# Editing a nanobody against a bacterial WYL domain-containing protein

This site on a bacterial WYL domain-containing protein mixes charge with grease. The target's acidic Glu22, Asp30 and Glu36 lie among Leu21, Leu29, Val32 and His33, on helices joined by a loop. A binder has to cover the nonpolar surface without stranding the polar groups beside it.

Target sequence: MQRQALPPDFEETRDTTAQDLESVPDINLDAVHMLERCMAEYHIAEVDYAEPDDRPATIRIRPAFIRTSKARNLVAWGFPVGADHWIDLRLDRIRDVRDTGEVFQPRW

Starting nanobody: DVQLVESGGGLVQPGGSLRLSCAASESISSIRYMAWYRQGPGEQRELVAVISLFGTKYYADSVKGRFTISRDNAKNMVYLLMSNLRPEDTAVYYCNRFRRGPWGQGTQVTVSS

Numbering is sequential along each chain and follows no antibody scheme. All structures and outcomes here are computed, and none is measured. Every edit is in the binder, and each mutant is compared with the reference, the best design so far.

## Tyrosine 58 to glycine, arginine 99 to alanine

In CDR2, Tyr58 rests on the target's Thr16, Ala18 and Leu21 and hydrogen-bonds to Glu36. In CDR3, Arg99 bonds to the target backbone at Leu21, Glu22 and Val24. If both edits are introduced, the predicted verdict for binding is severe impairment. No reliable pose emerges, probably because two large contacting side chains vanish together.

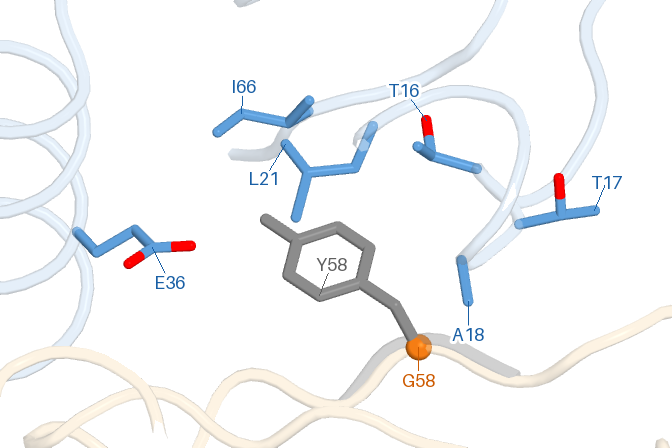
Tyrosine 58 to glycine on the reference pose near target Thr16, Ala18, Leu21 and Glu36, with the old side chain gray, the new residue orange and the target blue. Each close-up shows one of several predicted models, with close polar atoms joined by dashes; the description keeps to bonds found in a majority of the models.

## Threonine 56 to serine, tyrosine 58 to glutamate

Thr56 lies against the target's Glu36, which Tyr58 also reaches. The pair appears to impair predicted binding greatly. The mutant cannot be placed with confidence, and a new carboxylate near Glu36 may be repelled.

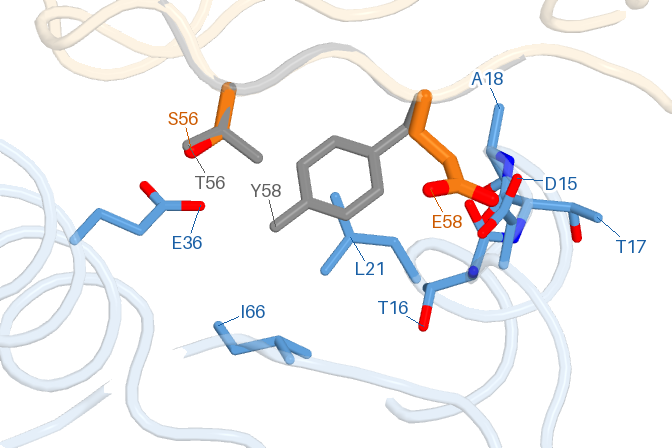
Threonine 56 to serine and tyrosine 58 to glutamate on the reference pose, near target Thr16, Ala18, Leu21 and Glu36.

## Arginine 32 to alanine, arginine 99 to isoleucine

Arg32 in CDR1 forms a salt bridge with the target's Asp30, while Arg99 holds the backbone around Glu22. Predicted affinity is logged as much worse. The docking is uncertain, plausibly because an acidic surface loses two positive partners.

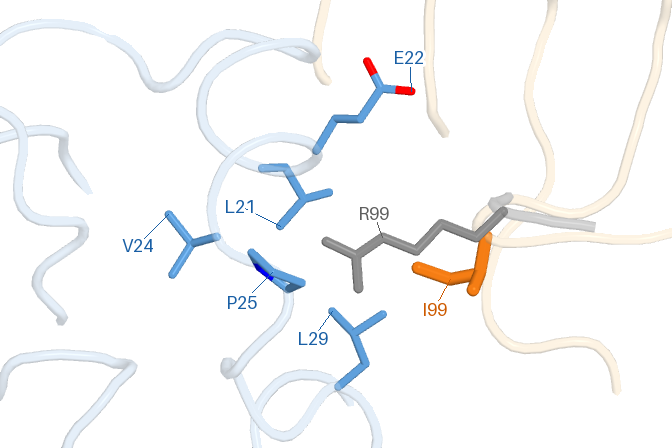
Arginine 99 to isoleucine on the reference pose, near target Leu21, Glu22 and Val24.

## Serine 52 to lysine, phenylalanine 54 to leucine

Ser52 hydrogen-bonds to the target's Glu36, and Phe54 covers His33 and Arg37. With these edits, the predicted verdict is a large impairment, with no dependable pose. Lysine's charge may be awkward to bury, or leucine may cover the helix less well than a ring.

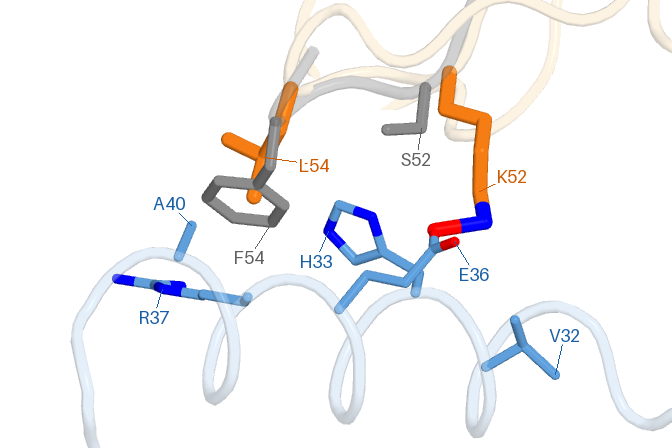
Serine 52 to lysine and phenylalanine 54 to leucine, beside target His33, Glu36 and Arg37.

## Serine 52 to methionine, tyrosine 58 to isoleucine

Both old side chains hydrogen-bond to the target's Glu36, and Tyr58 also covers Thr16, Ala18 and Leu21. The edits appear to improve predicted binding greatly, and this mutant becomes the reference.

Met52 now leans on the target's Val32 and Glu36, and Ile58 on Thr16 and Thr17. Binder Tyr33 trades its bond to Glu36 for one to the Leu29 backbone, while the Phe54 backbone bonds to Glu36. The binder's Leu47 loses its bond to target Gln19, and Phe98 its contact with Glu22. Nonpolar packing may be worth more than the surrendered hydrogen bonds, though neither edit can be credited alone.

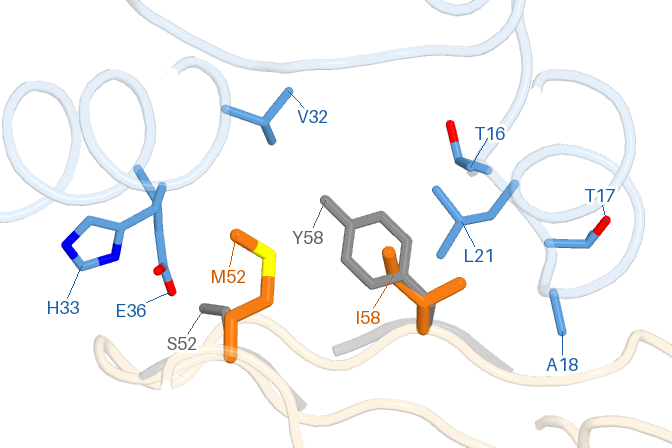
Serine 52 to methionine and tyrosine 58 to isoleucine, among target Thr16, Thr17, Val32 and Glu36.

## Leucine 53 to phenylalanine, tyrosine 59 to tryptophan

Leu53 touches the target's His33, and Tyr59 makes a backbone-to-backbone hydrogen bond with Ala18. Predicted affinity is logged as much worse. Both contacts survive, so they do not explain the drop.

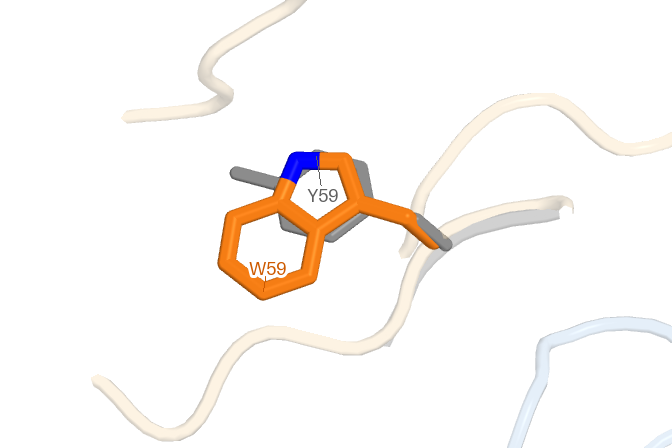
Tyrosine 59 to tryptophan, with no target residue close enough to draw.

## Tyrosine 33 to serine, phenylalanine 54 to alanine

Tyr33 bonds to the target backbone at Leu29 and His33, and Phe54 spans His33, Glu36, Arg37 and Ala40. If both are replaced, the predicted verdict is severe impairment. Ser33 contacts only His33 and Ala54 only Glu36, while binder Met52 slips off target Val32. Losing both rings probably uncovers much of the helix.

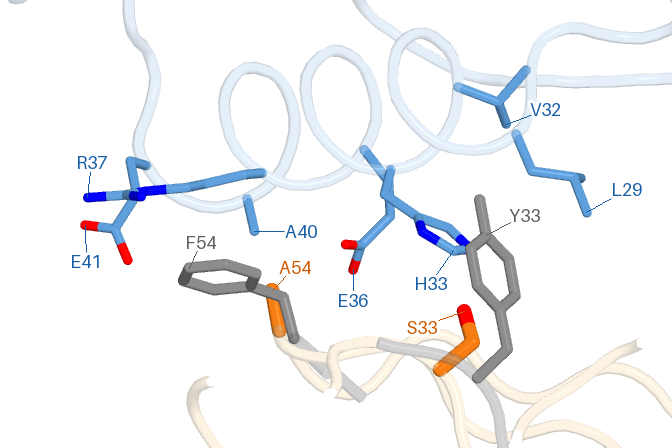
Tyrosine 33 to serine and phenylalanine 54 to alanine, along target Leu29, His33, Glu36, Arg37 and Ala40.

## Isoleucine 58 to serine, tyrosine 59 to proline

Ile58 sits on the target's Thr16 and Thr17, and Tyr59 pairs with the Ala18 backbone. These edits appear to weaken predicted binding sharply, leaving no trustworthy pose. Serine offers little nonpolar surface, and proline lacks the amide hydrogen that the pairing may need.

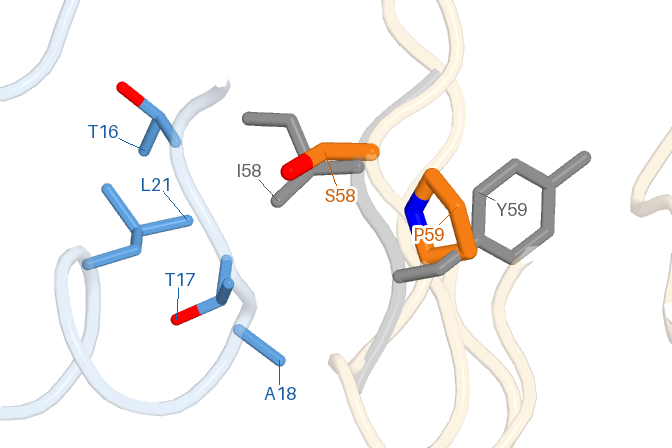
Isoleucine 58 to serine and tyrosine 59 to proline on the reference pose, near target Thr16, Thr17 and Ala18.

## Phenylalanine 54 to leucine, tyrosine 59 to aspartate

Phe54 lies along the target helix from His33 to Ala40, and Tyr59 bonds to Ala18. Predicted affinity is logged as far worse, and the placement is unreliable. Leucine 54 again features in a loss, which hints that the ring matters, but the added negative charge could also be responsible.

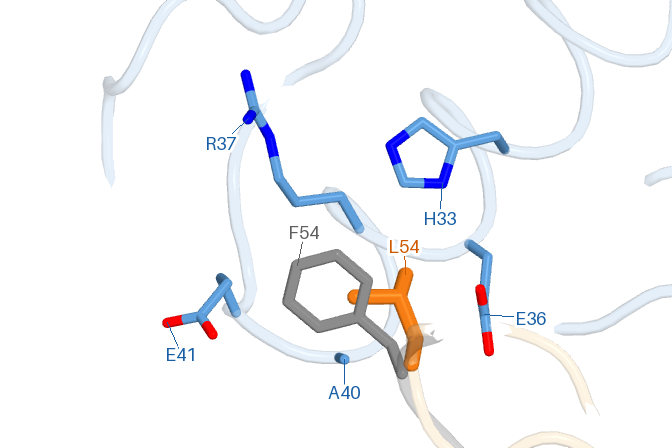
Phenylalanine 54 to leucine on the reference pose, near target His33, Glu36, Arg37 and Ala40.

## Tyrosine 59 to phenylalanine, arginine 99 to lysine

Tyr59 pairs with the target's Ala18, while Arg99 now bonds to the backbone of Leu21 and Pro25. With both edits, the predicted verdict is a large impairment. Phe59 keeps its bond, but Lys99 only grazes the target, and binder Met52 leaves Val32. Charge alone seems insufficient, perhaps because arginine's guanidinium can reach several carbonyls at once.

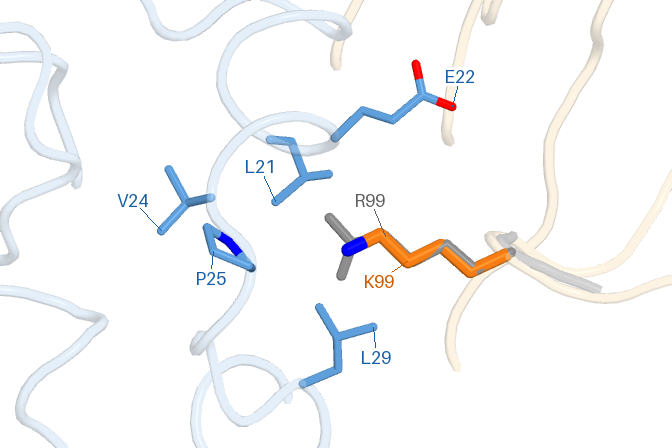
Arginine 99 to lysine, near target Leu21, Glu22, Val24 and Pro25.

## Methionine 52 to glutamine, leucine 53 to glutamine

Met52 contacts the target's Val32 and Glu36, and Leu53 contacts His33. The pair appears to impair predicted binding greatly. No convincing pose results, possibly because polar amides are costly to bury on this patch.

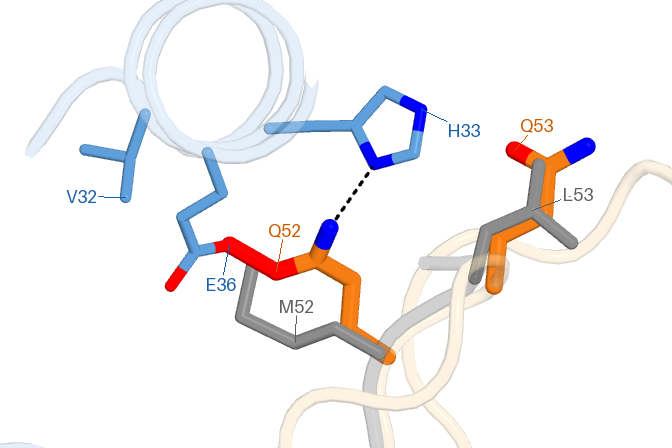
Methionine 52 and leucine 53 to glutamine, beside target Val32, His33 and Glu36.

## Tyrosine 33 to lysine, isoleucine 58 to phenylalanine

Tyr33 holds the target at Leu29 and His33, and Ile58 meets Thr16 and Thr17. Predicted affinity is logged as much worse, without a settled pose. Lysine may be a poor substitute for a ring against Leu29, or Phe58 may fit badly alongside Met52.

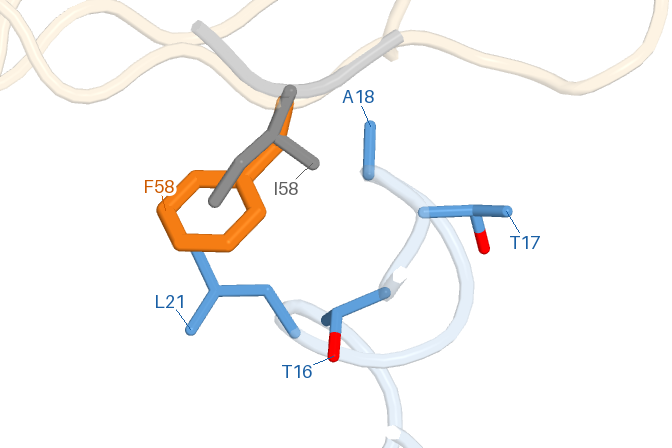
Isoleucine 58 to phenylalanine, near target Thr16, Thr17, Ala18 and Leu21.

## Phenylalanine 54 to tyrosine, phenylalanine 98 to tyrosine

Phe54 covers the target's His33, Glu36, Arg37 and Ala40, and Phe98 covers Leu21 and Leu29. If both gain a hydroxyl, the predicted verdict is improvement, and this mutant becomes the reference.

The old packing remains. Tyr54 extends to the target's Glu41, Tyr98 hydrogen-bonds to Glu22, and binder Arg99 gains a salt bridge with Glu22. The hydroxyls seem to suit the acidic edges of these patches, although their separate contributions are unknown.

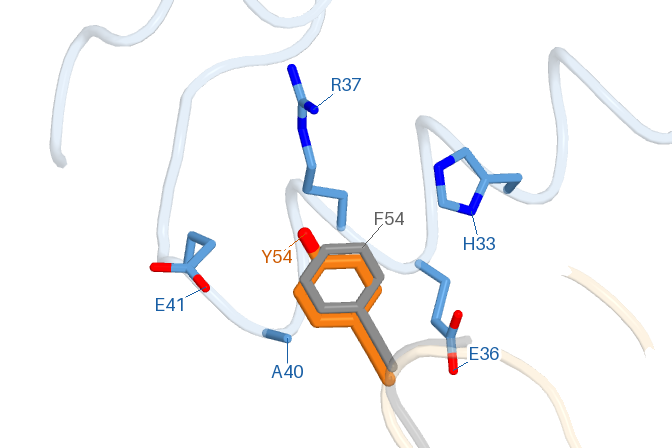
Phenylalanine 54 to tyrosine, against target His33, Glu36, Arg37, Ala40 and Glu41.

## Valine 50 to phenylalanine, tyrosine 98 to asparagine

Val50 only brushes the target's Leu21, whereas Tyr98 engages Leu21, Glu22 and Leu29. The edits appear to impair predicted binding severely. Phe50 reaches both leucines, but Asn98 makes no lasting contact, and binder Tyr33 swaps its bonds to the target backbone for one to Asp30. A ring at 50 evidently does not compensate, and may itself displace the helix.

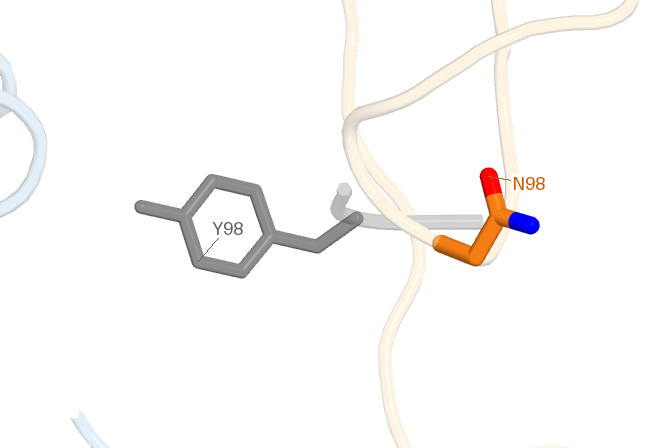
Tyrosine 98 to asparagine, with the old binder laid onto the new pose and no target residue close enough to draw.

## Tyrosine 59 to arginine, arginine 99 to glutamine

Tyr59 bonds to the target's Ala18, and Arg99 combines its Glu22 salt bridge with backbone bonds to Leu21, Val24 and Pro25. Predicted affinity is logged as worse. Arg59 keeps the backbone pairing, but Gln99 hardly reaches the target, and binder Lys64 stops packing against Asp15. The missing guanidinium at 99 is the likelier cause.

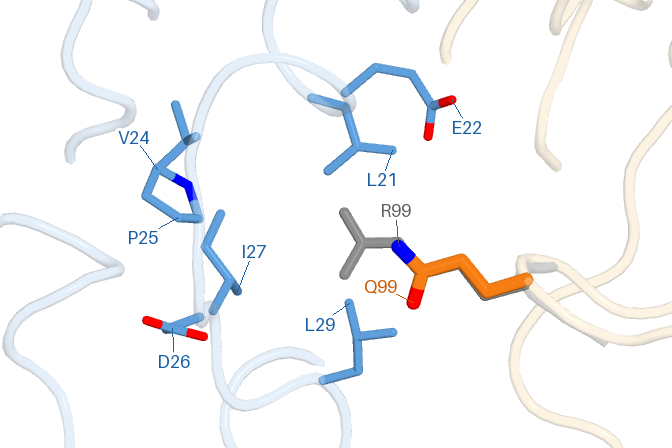
Arginine 99 to glutamine, near target Leu21, Glu22, Val24 and Pro25.

## Glycine 55 to isoleucine, tyrosine 59 to asparagine

Both old residues bond through their backbones, Gly55 to the target's Glu36 and Tyr59 to Ala18. With these edits, the predicted verdict is severe impairment. No credible pose is found, perhaps because a branched side chain distorts the CDR2 turn.

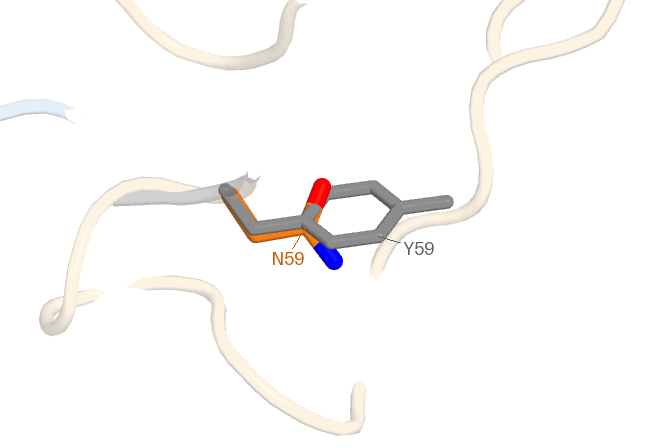
Tyrosine 59 to asparagine on the reference pose, with no target residue close enough to draw.

## What this target wants from a binder

The best design carries serine 52 to methionine, phenylalanine 54 to tyrosine, tyrosine 58 to isoleucine and phenylalanine 98 to tyrosine. It is predicted to bind far better than the start, with a confidently modelled interface.

Best sequence: DVQLVESGGGLVQPGGSLRLSCAASESISSIRYMAWYRQGPGEQRELVAVIMLYGTKIYADSVKGRFTISRDNAKNMVYLLMSNLRPEDTAVYYCNRYRRGPWGQGTQVTVSS

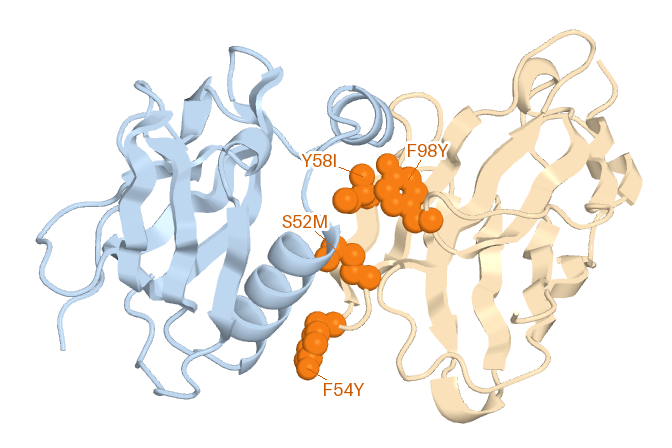
The final complex, with the target pale blue, the binder pale orange and the side chains that differ from the start as orange spheres.

Along the target helix from Leu29 to Glu41, the predictions favor binder rings at 33 and 54, nonpolar Met52 and Leu53, and Arg32 opposite Asp30. Binder Gly55 and Thr56 supply hydrogen bonds to Glu36. Around the target's Leu21 and Glu22, they favor Tyr98 for packing plus a hydrogen bond, and Arg99 for charge plus backbone bonds. From target Asp15 to Ala18, they favor binder Ile58, introduced together with Met52, and keeping Tyr59 and Lys64.

The predictions argue against shrinking the rings, making 52, 53 or 58 more polar, adding acidic side chains, or replacing Arg99, even with lysine. Every mutant altered at 59 also fares worse, even when its backbone bond survives. Because all edits come in pairs, these preferences for single positions remain inferences.